# Fitting a minibinder to a charged enzyme surface

How do you hold on to a surface where acids and bases sit side by side, with only scattered hydrophobic patches among them? A charge that suits one neighbor can repel the next, and any polar group we bury has to give up its water. That is the problem posed by our site on 6-phosphogluconolactonase from Pirellulaceae.

Here is the target: MTKPTLGSLEVFDDIASISRQACDDLIPLCCDAIAARGVCRIALAGGSTPKLLYRLMAENQQAFDWAKIELFWGDERNVLPEDDDSNFRMVREAMLDHVPIPEANVFRVPIDPADPAATALQYEATLKAQFGGDSLQWDLVLLGMGDDAHTASLFPQTTAIDSSDRLFVENWVEKFDTFRQTLTAPAINSARNVWFLIGGAGKREALQHVWGDRQAPAEFPSQLIRPSAGKLRWMIAIDAMPETA

And here is our starting binder, 71 residues long: QRKTEKISPKMREKLRRIAKRMGLDDEEFEELAEYFVERVEEEYGEENFDFYQDMLEDLGDEDIIDLVAPR

Nothing here has been tested at the bench; the structures and all effects on binding are a model's predictions. Each variant is built on, and compared with, the best design so far, which we call the baseline. Replacements are always in the binder.

## 1. E43→N/Y52→M

Binder E43 lies against target G200 and pairs with K203, but also sits near the acidic D147. Binder Y52 only grazes target I15. When both replacements enter the baseline, predicted binding holds steady, so we keep neither.

N43 hydrogen-bonds to the backbone of target A201 and G202, and M52 rests on I15. These contacts, and relief from repulsion, may offset the lost salt bridge.

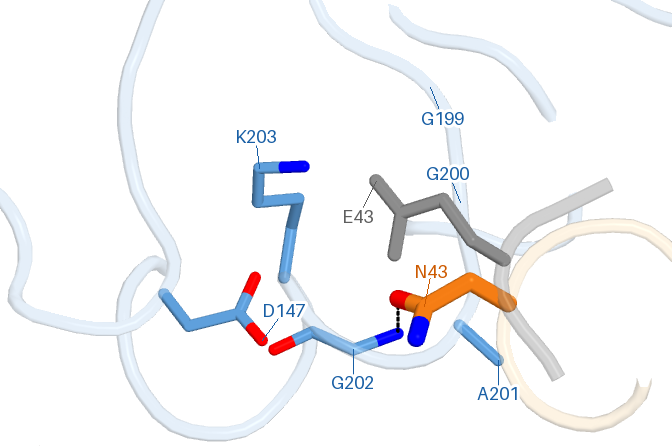
E43→N near target D147 and G199 to K203, with the old side chain gray, the new one orange and target residues blue. In every panel, a dashed line is a polar contact in that particular model; the text follows the consensus of the predictions, so the two can differ.

## 2. D66→E

In the binder's fourth helix, D66 pairs with target K175 and leans on F176. Introduced into the baseline, D66→E produces a predicted gain in binding, and we carry it forward.

E66 keeps F176 but gives up the K175 bridge, while binder M55 now meets target R55. The extra methylene may let the acid settle more comfortably, though the contacts offer no clear explanation.

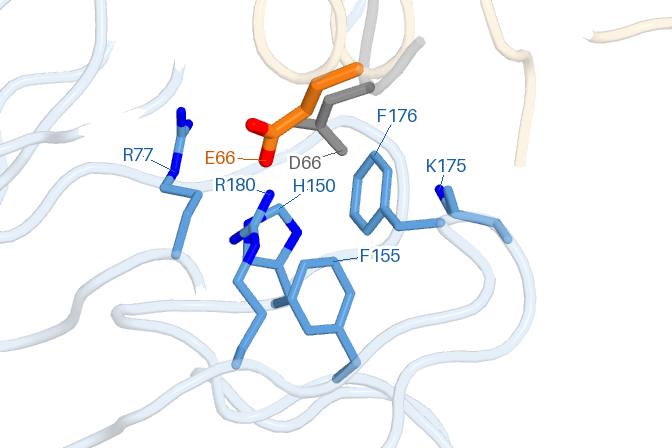
D66→E among target R77, H150, K175, F176 and R180.

## 3. D61→F

Binder D61 begins that helix and hydrogen-bonds through its backbone to target D85. With phenylalanine here, predicted affinity is down.

The backbone bond survives, but the ring finds no partner. Elsewhere, new contacts form, binder R21 loses target F176, and binder E66 approaches the like-charged target D148. The cost may lie in that rearrangement.

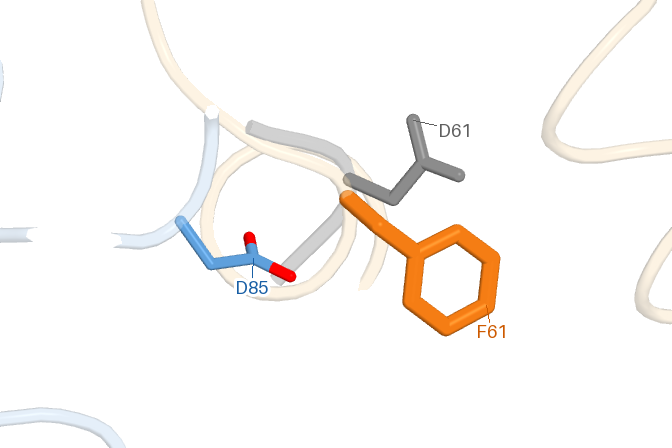
D61→F beside target D85.

## 4. R21→Y

From the binder's first helix, R21 hydrogen-bonds to the backbone of target F176. When tyrosine takes its place, modelled binding declines.

Y21 makes no lasting contact. Presumably a rigid ring cannot deliver a hydrogen-bond donor to the spot that arginine reaches.

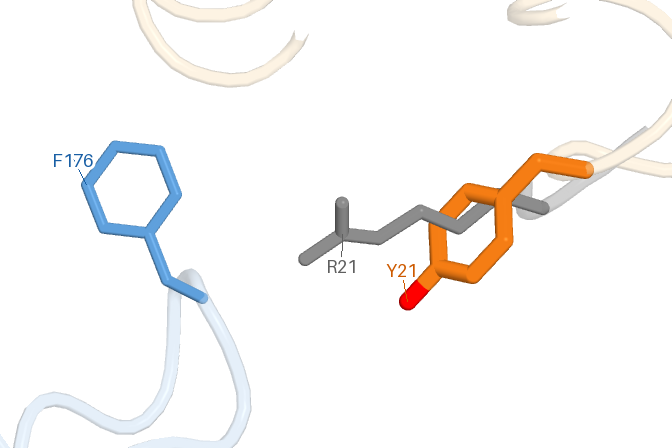
R21→Y near target F176.

## 5. Y52→L

Binder Y52, in the third helix, just brushes target I15, A16 and L52. Introduced into the baseline, leucine produces a large predicted loss in binding.

The model no longer places the binder with confidence, so we have no new contacts to read. Perhaps a short, branched side chain leaves too much space unfilled.

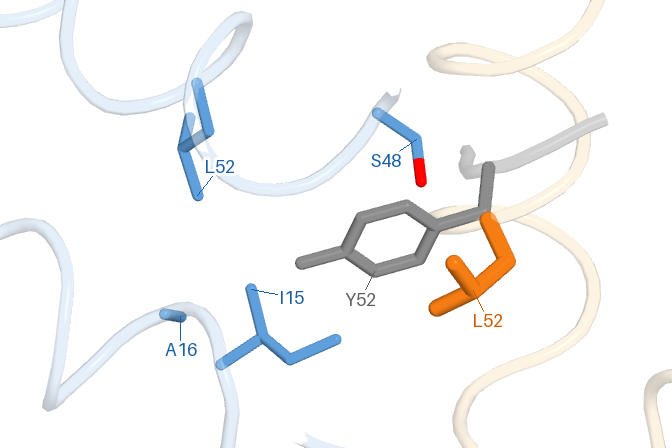
Y52→L by target I15, A16, S48 and L52.

## 6. R21→K

Now lysine replaces binder R21, the arginine bonded to the backbone of target F176. Expected affinity goes down.

K21 keeps the charge but, like tyrosine, loses the contact. That suggests arginine's reach and guanidinium geometry matter more than positive charge alone.

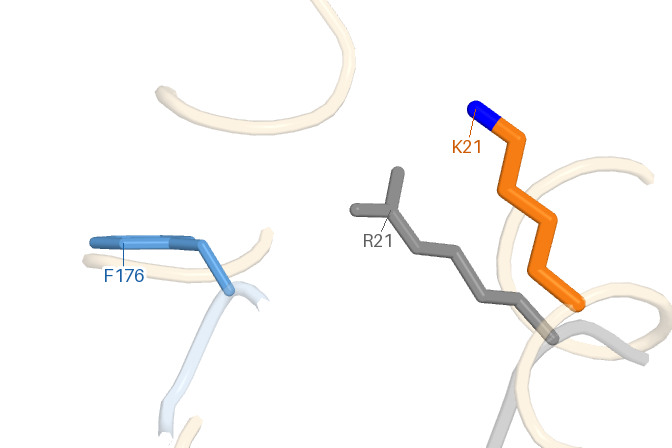
R21→K near target F176.

## 7. R71→L

The binder's terminal R71 hydrogen-bonds to the backbone of target D147 and lies against D148. When leucine is introduced, predicted binding improves, and this becomes our baseline.

L71 retains only the packing on D148. The hydrogen bond of a flexible terminal arginine may have been worth less than its cost in lost water and motion.

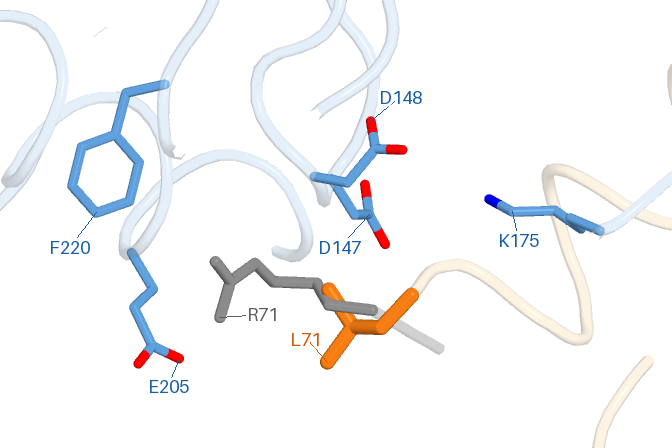
R71→L near target D147, D148, K175 and E205.

## 8. E62→L/P70→G

Binder E62 pairs with target R180 and packs against F176 and the like-charged D85, to which its backbone also bonds. Binder P70 rests on target D147, with a backbone bond to K175. Together, the replacements produce a steep loss in computed binding.

L62 keeps only D85, G70 disengages, and the binder's neighboring A69 and L71 let go too. Either replacement could be responsible.

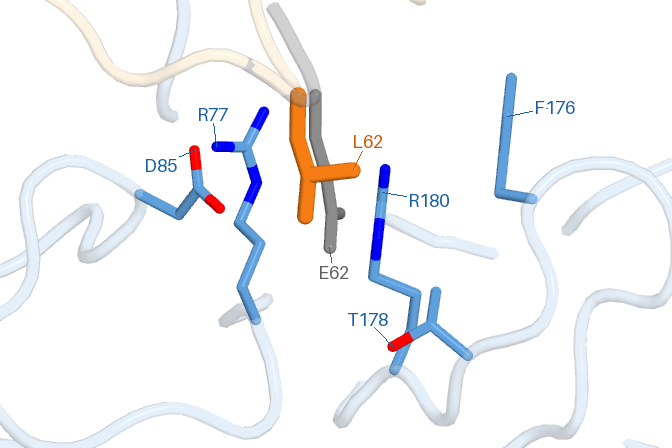
E62→L among target R77, D85, F176 and R180.

## 9. L71→D

Binder L71 sits against target D148. With aspartate in its place, predicted affinity falls.

D71 hardly reaches target D148 or K175, and binder P70 loses its bond to K175. An acid is probably unwelcome beside the target's D147 and D148.

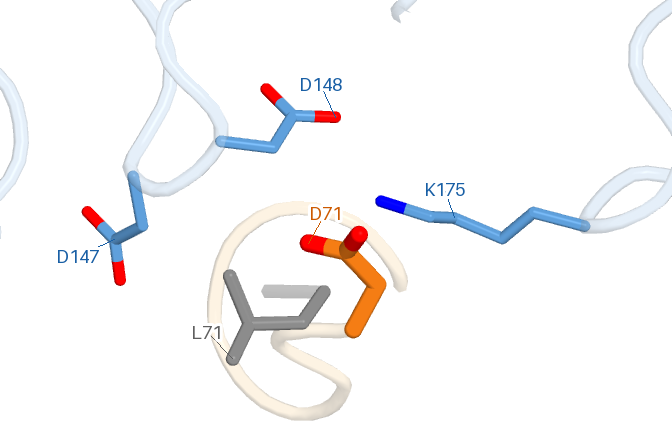
L71→D by target D147, D148 and K175.

## 10. N48→Q/E62→L

Binder N48 is a loop residue with no regular target partner; E62 engages target D85, F176 and R180. When both are replaced, predicted binding declines sharply.

Q48 stays out of contact, L62 again keeps only D85, and the binder's tail loses its bonds to target K175. The lost R180 bridge is a suspect, but we have not seen E62→L alone.

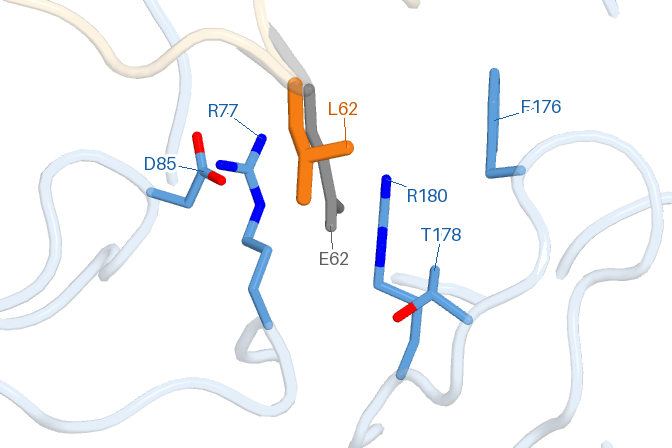
E62→L with target R77, D85, F176 and R180.

## 11. Y52→F/E66→Q

Binder Y52 skims target I15, A16 and L52, while E66, in the current baseline, touches target F176 and pairs with R180. The two replacements produce a large loss in modelled binding.

F52 still only skims the surface, and Q66 trades its partners for target H150. Losing either the hydroxyl or the charge might explain this; we cannot separate them.

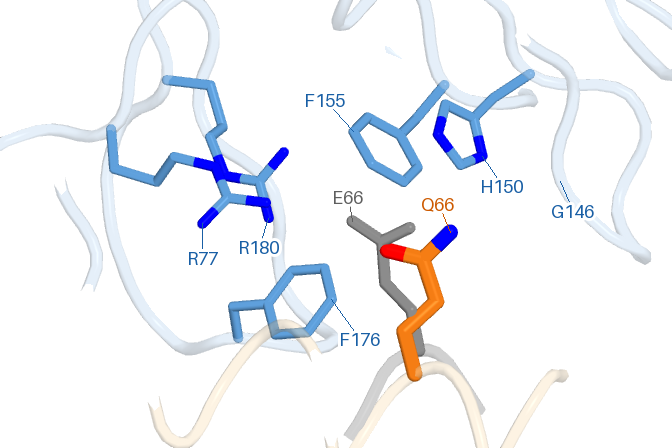
E66→Q among target R77, H150, F176 and R180.

## 12. D61→E/P70→M

Binder D61 has its backbone bond to target D85, and P70 holds target D147 and K175. For this pair, predicted affinity is down.

E61 preserves the bond, but M70 comes away, as do binder A69 and L71. A loosened tail is a plausible cause, although E61 may contribute.

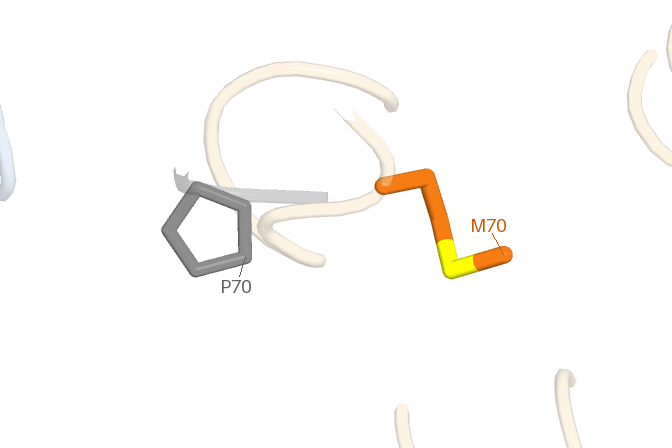
P70→M, with the old binder laid onto the new pose and no target residue close enough to draw.

## 13. P70→G

Here we change only binder P70, with its contacts to target D147 and K175. When glycine is introduced, predicted binding drops steeply.

G70 makes no stable contact, binder A69 releases target K175, and binder E66 loses target R180. Proline restricts the backbone and glycine frees it, so this baseline probably relies on a preorganized tail.

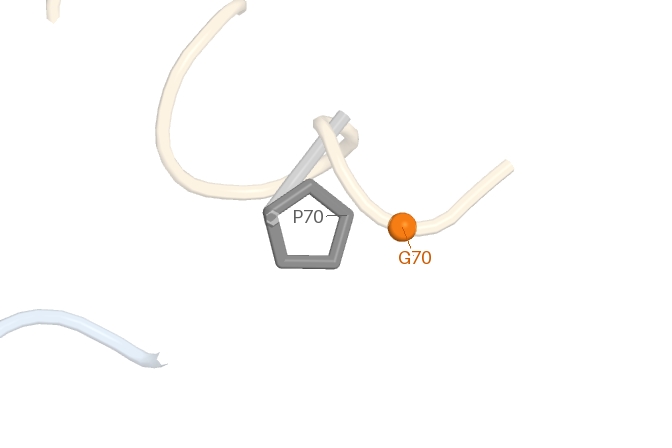
P70→G, with the old binder superposed on the new pose and no target residue near enough to show.

## 14. Y52→W/P70→G

Binder Y52 lightly touches target I15, A16 and L52, and P70 holds target D147 and K175. Introduced together, these replacements produce a predicted gain in binding, and both enter the baseline.

The tail still lets go, but W52 packs against target I15, S48 and L52. Because P70→G alone is so costly on the same baseline, we can credit tryptophan. Its larger ring seems to fill a hydrophobic space that tyrosine only borders.

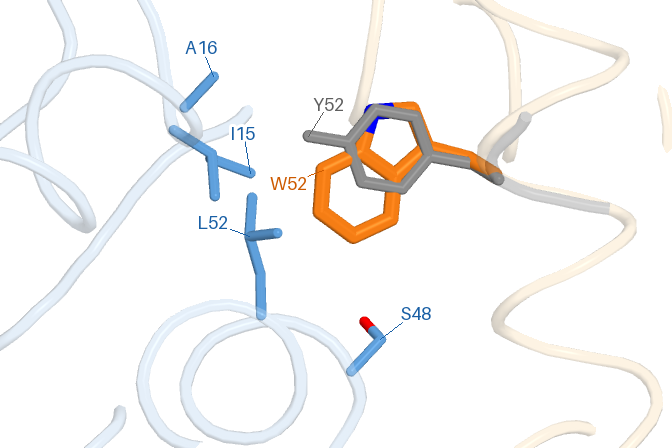
Y52→W against target I15, A16, S48 and L52.

## 15. A33→K/F36→Y

Binder A33 and F36 lie in the second helix, and neither has a consistent target contact. With both replaced, predicted affinity is up, so we keep the pair.

K33 and Y36 make no lasting contact either, and binder E66 actually leaves target F176. The contacts do not explain this gain; an effect on the binder's own fold is one possibility.

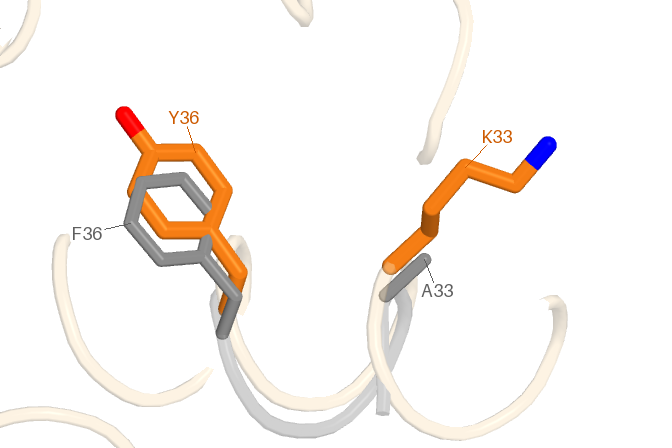
A33→K/F36→Y, with no target residue close enough to draw.

## 16. L59→M

In a binder loop, L59 packs against target S48 and M90. When methionine is introduced, predicted binding is about the same, and the baseline stays.

M59 keeps S48 and exchanges M90 for target G47 and K51. It looks like an even trade between similarly sized hydrophobic groups.

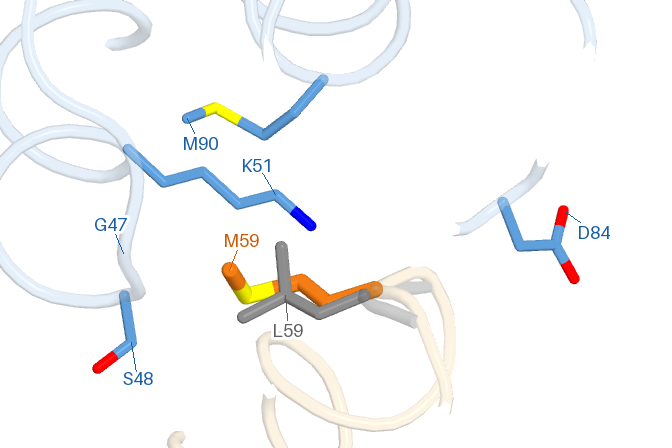
L59→M among target G47, S48, K51 and M90.

## 17. D63→W

Binder D63 forms a salt bridge with target R77, close to the acidic D85. Tryptophan here produces a predicted loss in binding.

W63 spreads over target G46, G47, R77, D85, N87 and M90, and hydrogen-bonds to the D84 backbone. But the bridge is gone, and binder R21 and E43 lose contacts. Bulk in this polar recess may cost a charge partner and shift the whole binder.

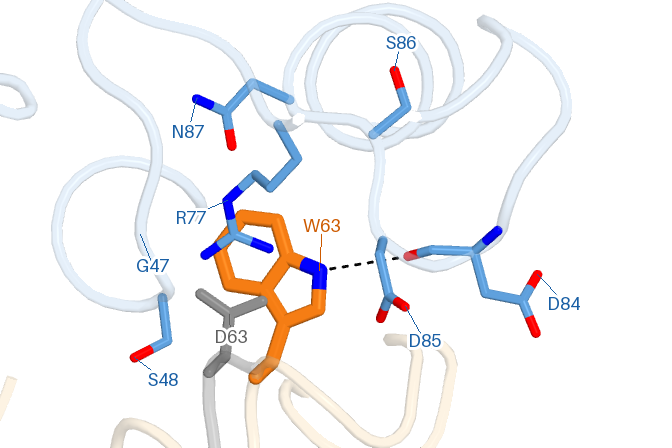
D63→W among target G47, R77, D84, D85 and N87.

## 18. L59→M/E62→L

Binder L59 touches target S48 and M90, and E62 engages target D85, F176 and R180. With both replaced, predicted affinity is flat, and we keep neither.

M59 settles as before, L62 packs on target R77 and D85, and binder E66 gains a bridge to R77. That may compensate for losing R180, so E62 appears replaceable in this setting.

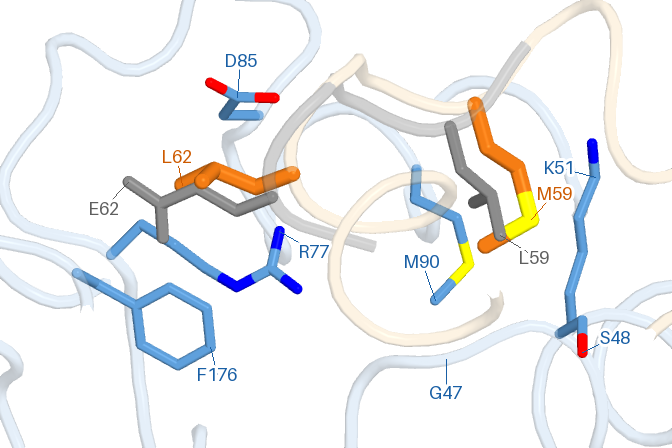
L59→M/E62→L near target G47, S48, K51, R77, D85 and F176.

## What this target asks of a binder

Our best design comes from variant 15 and carries A33→K/F36→Y/Y52→W/D66→E/P70→G/R71→L: QRKTEKISPKMREKLRRIAKRMGLDDEEFEELKEYYVERVEEEYGEENFDFWQDMLEDLGDEDIIELVAGL

It is predicted to bind far better than the starting design, with a confidently modelled interface.

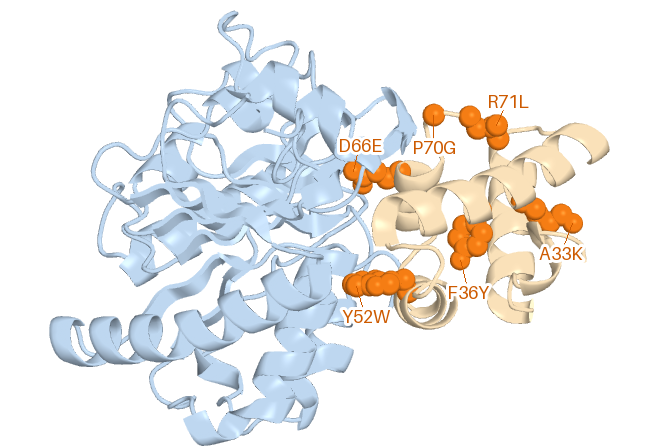
The final complex, with the target pale blue, the binder pale orange and side chains that differ from the start as orange spheres.

The predictions favor a large aromatic at binder position 52, covering target I15, S48 and L52. Binder Y44 and M55 share that patch, and position 59 accepts leucine or methionine. Binder I65 covers target F176, whose backbone is best met by arginine at 21.

Around these, the modelled interface pairs charges: binder R39, E43, D58, E62 and D63 with target D147, K203, K51, R180 and R77, respectively. Binder positions 60 to 62 hold target D84 and D85 through backbone bonds. Glutamate is favored over aspartate at 66 and leucine over arginine at 71, while K33 and Y36 help as a pair for unclear reasons.

The predictions argue against leucine at 52, lysine or tyrosine at 21, aromatic bulk at 61 or 63, and an acid at 71. They also discourage a flexible tail: G70 stays in our design alongside W52, but is costly alone. What they favor is a well-filled hydrophobic patch with the surrounding polar partnerships left in place.